The target is a gluconate 2-dehydrogenase subunit 3 family protein from Pseudomonadota.

Target sequence: MSNEPLTALECSVLDRLADTLIPPARDAICASQAGVSGPLLVQAETYAPDLPGRLRAVVSEATGIEPAAALTALKLRDSAAYDAFCETIAAIYFLSPQVRATIGFAGREPKPARVEVSDLEDLLMPVLEAGFAPRAV

Starting antibody Fv, with heavy (H:) and light (L:) chains each numbered sequentially and target residues left unprefixed: VH: QVQLQQPGAELVQPGTSVRLSCKASGYTSRISFMHWVKQRPGQGLEWIGEIFFFFAFANYNEKFKTKATLTVDKSSSTAYMQLSSLTSEDSAVYYCTRLDNNITGFYYWGQGTLVTVSA VL: DIQMTQSPASLSASVGETVTITCRASGNIDKYLAWYQQKQGKSPQLLVYNANKLADGVPSRFSGSESGTQYSLKINSLQPEDFGSYYCQHFYFDKTTFGSGTKLELK

Co-folded model of the target and the binder:
Amino acid sequence: MSNEPLTALECSVLDRLADTLIPPARDAICASQAGVSGPLLVQAETYAPDLPGRLRAVVSEATGIEPAAALTALKLRDSAAYDAFCETIAAIYFLSPQVRATIGFAGREPKPARVEVSDLEDLLMPVLEAGFAPRAV
Amino acid sequence: QVQLQQPGAELVQPGTSVRLSCKASGYTSRISFMHWVKQRPGQGLEWIGEIFFFFAFANYNEKFKTKATLTVDKSSSTAYMQLSSLTSEDSAVYYCTRLDNNITGFYYWGQGTLVTVSA
Amino acid sequence: DIQMTQSPASLSASVGETVTITCRASGNIDKYLAWYQQKQGKSPQLLVYNANKLADGVPSRFSGSESGTQYSLKINSLQPEDFGSYYCQHFYFDKTTFGSGTKLELK
């Protein structure tokens, strides 16, 4: 996979996937608002120059597909790649000091994500009242 | 529970370098930071810097930017700090420390490594 | 960069007394302040986070408070195990600053 920067279309797809994993919540901004496909990605690329290629592999398979369906399909077809993608998105998100100040350290308990990642017990998830888990109507 | 294991002591000569280790065990994550703190005998605590395991990205207190180099081995959950060009001012206890997920403060501490720089 | 001015540098007190240690921040730190206890020869231990929240297992005789940029740690009815050093800390994840410390000694 090419390690060239993601295109605007690729960033848009990445934002939708990342916002499915890390949606907006009362005390936390979503992945796209934090800049996961923008300034934080640029920063992360300085540490991991192969990162654009790794992200593009997932993004290209998800283009034109509803984001939650794309993530579910990835998890079913290749759970290791799904886990790596979730961990990577969380790592990029956590580069932000603002994010770290407002998420996971404000006295909130982690909640299970709607989309399971086998190693997510170690990841910092958006742990908010509106989390990934379904709520009763 | 996280536990942070550090060697107890290092005896080193001036002008050399030393690499201190901090191994995390228990519930650990690659999406985490390890912090380092210096304490000279009878003196206060000074923050040296932090390192992110996942990206090996480090932020430094400006005072220590040329003295300390932080690295990680994420496969073994071990953080390292190299101190260069050692002088007597570097004789101190060096702690590794980290947060708990629900607490905004350094909740987990290693026991510290006493570095002694002898003539 | 935020500076923390901790006072007093040392304090002598008897068991049963109530003492207060203060830290003043050079700017607004929005309650991102922690307090640590350190007994001689041991690692620091977190007492208070977010200015006024007790860490797990910390006795209720400890309390933190704030007024503007001044932060206080109060210890009611000192016990023998409370003697040691105390540090405030402005904790912001990519930068942090400790106060200079307060040594609390048995009178």

All structures and binding outcomes here are predictions, with no experimental measurement behind them.

## Design 1: H:E50K and L:Y92W

H:E50 forms a salt bridge with R100, and L:Y92 rests against A101. Should both changes be adopted, the target is predicted to be held more weakly, so the starting design remains the running best.

L:W92 still meets A101, but H:K50 puts a positive charge beside R100, which pairs with L:D94 in a shifted pose. Charge repulsion is the likely cost, although neither change is tested alone.

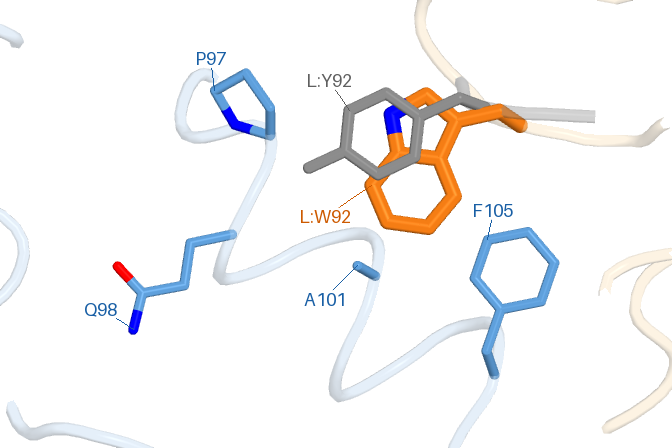
L:Y92W near P97, A101 and F105, with the old side chain gray, the new one orange and target residues blue. Here and below, any dashes link polar atoms that lie close in one sampled model; some don't hold up in repeat predictions, and the text doesn't count them.

## Design 2: L:F93G

L:F93 lies against R100 and A101. With glycine in its place, predicted binding is weaker than for the running best.

L:G93 makes no lasting contact, and the binder moves. Removing the ring probably uncovers nonpolar surface on both target residues and may also loosen CDR-L3.

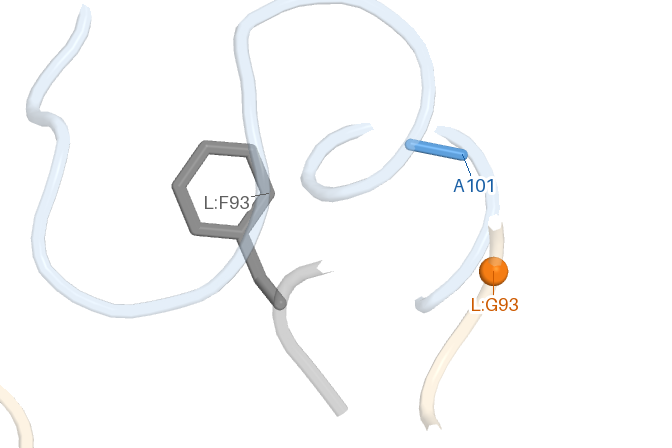
L:F93G beside A101, with the old binder laid onto the new pose.

## Design 3: H:N102I

H:N102, in CDR-H3, grazes G104, G107 and R108. Carrying isoleucine here, the binder is impaired in predicted binding relative to the running best.

H:I102 only brushes R108, and the altered pose separates L:Y32 from A101. An amide may suit this polar loop better than a branched hydrocarbon, though such faint contacts explain little.

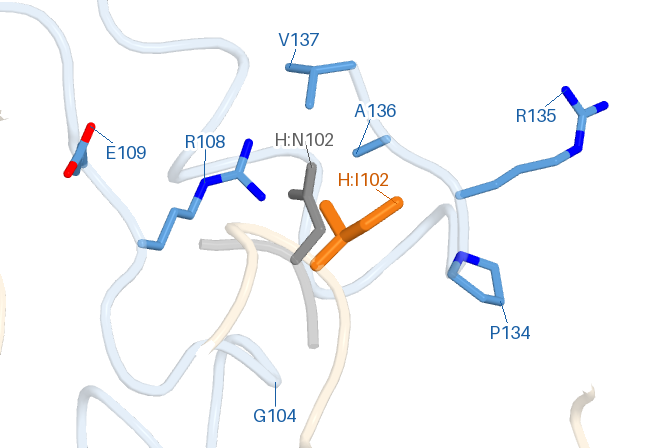
H:N102I with G104, R108 and E109.

## Design 4: H:F54V and L:Y32D

H:F54 covers E87 and A91, while L:Y32 touches A101. Should these changes be made, recognition of the target is expected to deteriorate sharply.

The complex has no reliable modelled arrangement, so new contacts cannot be assigned. Losing aromatic rings in both chains plausibly removes too much packing, but the cost cannot be divided between them.

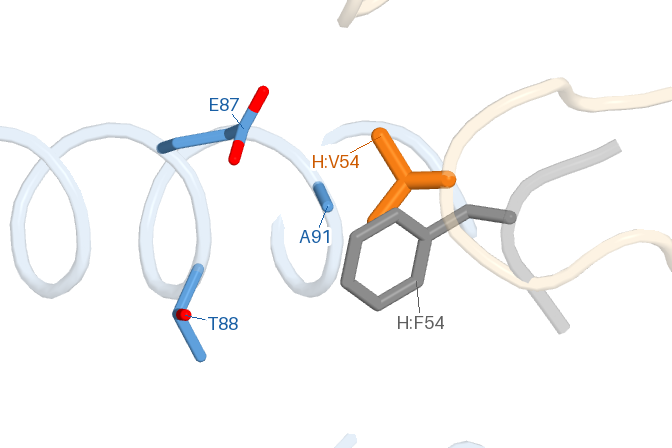
H:F54V with E87, T88 and A91.

## Design 5: H:F33M

H:F33 leans on R100. Once the change is made, the binder is predicted to grip the target more loosely than the running best does.

H:M33 still reaches R100, in a displaced pose. A flat aromatic ring can lie along arginine and attract its positive charge, an interaction that flexible methionine probably replaces poorly.

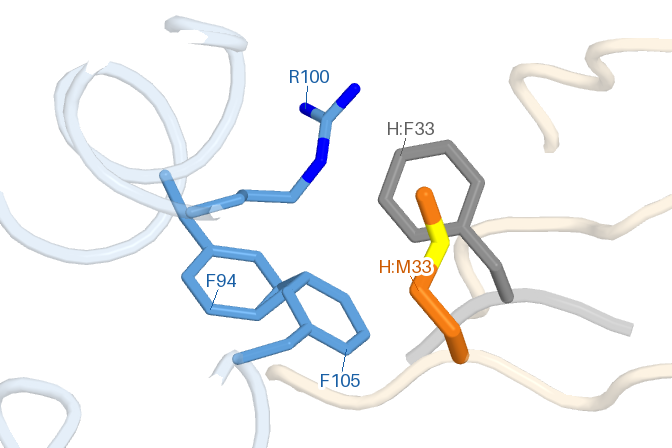
H:F33M with F94, R100 and F105.

## Design 6: H:I31V and H:F33I

H:I31 nestles against E87, A91 and F94, and H:F33 against R100. Should this pair be adopted, the target is predicted to be held far more weakly.

No dependable pose emerges. Design 5 makes the lost ring at H:33 a suspect, but shortening H:I31 could contribute.

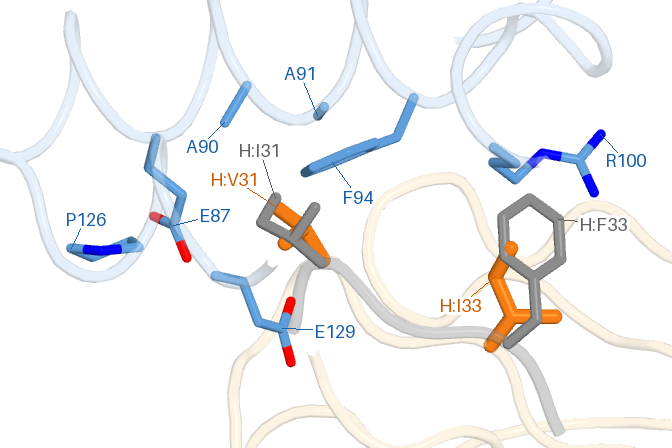
H:I31V and H:F33I with E87, A91, F94 and R100.

## Design 7: H:R30N and H:F57A

H:R30 makes a salt bridge with E87, and H:F57 contacts Y47 and L95. With both changes in place, computed binding is stronger than for the running best, and this design takes over that role.

H:N30 just skims E87, while H:A57 keeps Y47 and leaves L95. Smaller side chains may let the neighboring residues settle better as the pose adjusts. Neither change can be credited alone, but the salt bridge and the ring appear dispensable together.

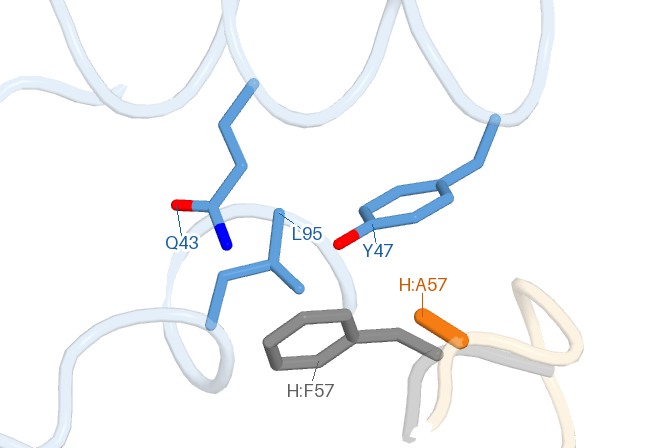
H:F57A with Q43, Y47 and L95.

## Design 8: H:I31V

In the new running best, H:I31 touches E87, A90, A91, F94 and L123. Carrying valine instead, the binder is essentially unchanged in predicted binding, and isoleucine stays.

H:V31 keeps these partners except L123, and H:N102 loses a contact with R108. Valine seems large enough to cover the helix face. This points toward H:F33I as the main problem in design 6, although the background differs.

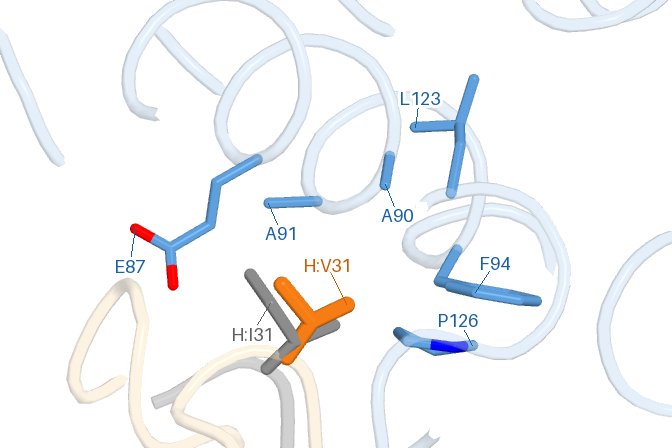
H:I31V with E87, A90, A91, F94 and L123.

## Design 9: L:D94P

L:D94 sits against P97. Should the change be made, recognition of the target is predicted to improve, and the design becomes the running best, retaining H:R30N and H:F57A.

L:P94 itself only grazes R100, but its neighbor L:F93 now reaches P97. Proline restricts the backbone and may hold CDR-L3 in a shape that presents this ring better. Removing a charge from beside nonpolar P97 could also help.

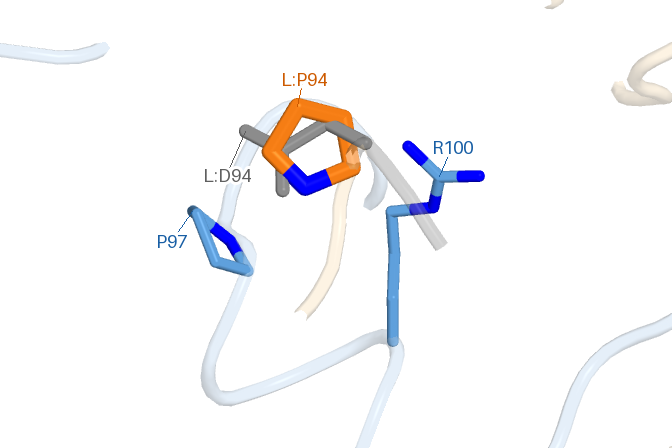
L:D94P with P97 and R100.

## Design 10: H:F54L

H:F54 now spans E87, T88 and A91. Once leucine is introduced, the binder is expected to grip the target much more loosely than the running best does.

The model finds no trustworthy placement for the binder. Leucine is hydrophobic too, so the broad, flat shape of phenylalanine probably matters on this helix. The result with valine in design 4 is consistent with that reading.

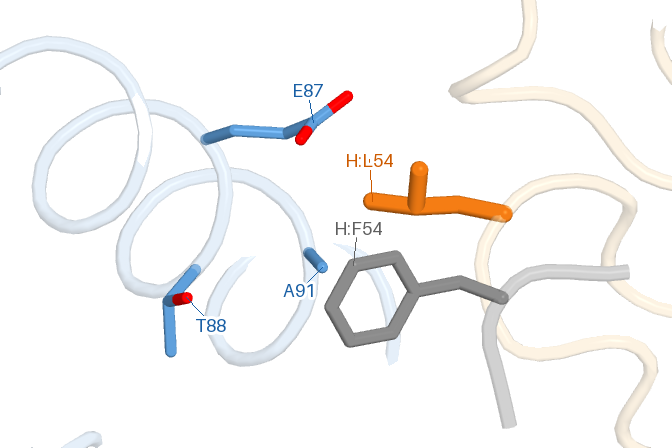
H:F54L with E87, T88 and A91.

## Design 11: H:T104R

H:T104 makes only glancing contact with A101 and G104. Should the change be adopted, the target is predicted to be held about equally tightly, so threonine stays.

H:R104 hydrogen bonds to the backbone of A101 and T102. Carbonyls near the end of a helix are natural partners for arginine, but immobilizing a long side chain and stripping away its water may cancel the benefit.

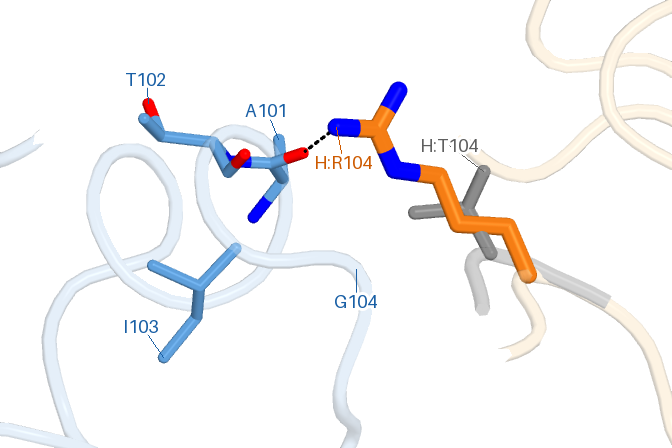
H:T104R with A101, T102, I103 and G104.

## Design 12: H:F52Y

H:F52 fits against A91, F94 and L95. With tyrosine in place, predicted binding is about the same as for the running best, which is kept.

H:Y52 preserves that packing and adds a hydrogen bond to the A91 backbone, while H:F54 slips off T88. The shared ring probably does the work, with the new bond offset by the lost contact or the cost of burying a hydroxyl.

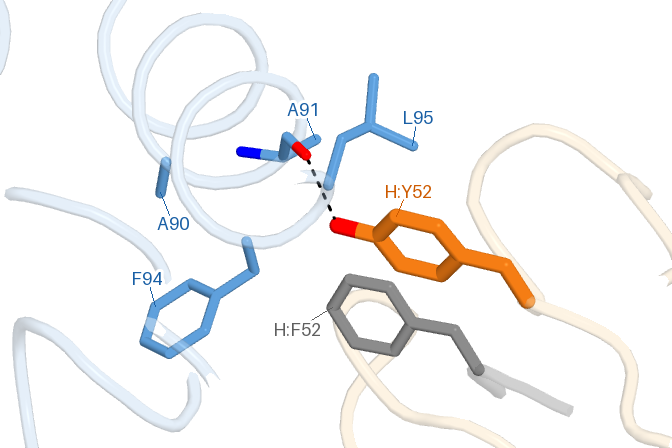
H:F52Y with A90, A91, F94 and L95.

## Design 13: H:F33M and H:F55Y

H:F33 contacts R100, and H:F55 occupies a hydrophobic patch formed by A44, Y47, A91, I92 and L95. Carrying both changes, the binder is greatly impaired in predicted binding relative to the running best.

H:M33 now scarcely reaches R100. H:Y55 hydrogen bonds to the backbone of A91 and I92 but loses its packing against I92. Methionine was already unfavorable in design 5, and a hydroxyl in this nonpolar patch may add to the penalty, though H:F55Y is not tested separately.

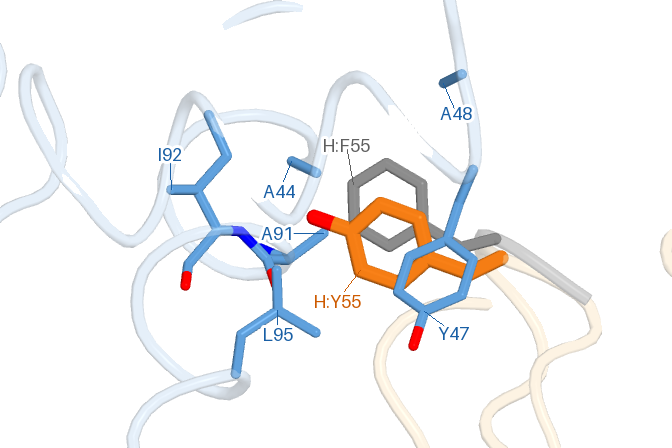
H:F55Y with A44, Y47, A91, I92 and L95.

## Design 14: H:I103L and L:Y32S

H:I103 brushes G104, while L:Y32 lies against A101 and hydrogen bonds to its backbone. Should these changes be made, recognition of the target is predicted to continue largely unaltered, and the running best stands.

H:L103 remains marginal, and L:S32 has no persistent target contact. Unless the changes offset each other, the tyrosine contributes less than its contacts suggest.

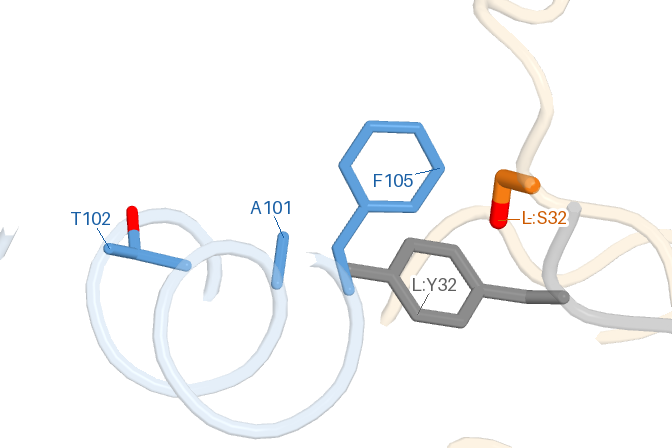
L:Y32S with A101, T102 and F105.

## Design 15: H:I31D and H:S32D

H:I31 covers E87, A90, A91 and F94, whereas H:S32 has no regular partner on the target. Once both changes are made, the binder is predicted to grip the target far more loosely than the running best does.

H:D32 gains a salt bridge with R108, but H:D31 only skims A90, A91, F94 and R108. Placing a carboxylate on a largely nonpolar surface near acidic E87 probably costs more than the bridge repays, although H:D32 may share the blame.

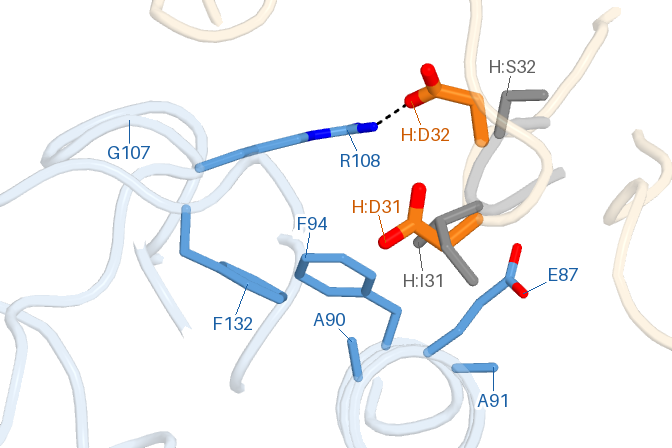
H:I31D and H:S32D with E87, A90, A91, F94 and R108.

## What the target wants

Design 9 is the best overall. It carries H:R30N, H:F57A and L:D94P, has a confidently modelled interface, and is predicted to bind far better than the starting design.

Final sequence: VH: QVQLQQPGAELVQPGTSVRLSCKASGYTSNISFMHWVKQRPGQGLEWIGEIFFFFAAANYNEKFKTKATLTVDKSSSTAYMQLSSLTSEDSAVYYCTRLDNNITGFYYWGQGTLVTVSA VL: DIQMTQSPASLSASVGETVTITCRASGNIDKYLAWYQQKQGKSPQLLVYNANKLADGVPSRFSGSESGTQYSLKINSLQPEDFGSYYCQHFYFPKTTFGSGTKLELK

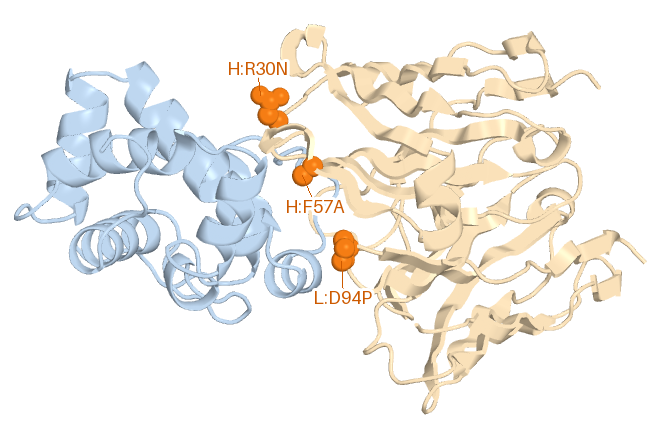
The final complex, with the target pale blue, the binder pale orange and side chains that differ from the start as orange spheres.

The predictions favor hydrophobic cover over the helical surface around A91, F94 and L95. That means isoleucine or valine at H:31, phenylalanine or tyrosine at H:52, phenylalanine at H:54 and, less certainly, phenylalanine at H:55, reaching toward Y47 and I92. Around R100, they favor the negative charge of H:E50 and the rings of H:F33 and L:F93, supported by proline at L:94. Asparagine at H:30 and alanine at H:57 are favored as a pair, and asparagine is preferred to isoleucine at H:102.

The changes to avoid, on these predictions, are replacing the rings at H:33, H:54 or L:93 with nonaromatic side chains and, judging from paired changes, placing positive charge beside R100 or acidic residues at H:31 and H:32. Added hydrogen bonds and salt bridges bring no predicted gain in these designs, so preserving close nonpolar packing comes first.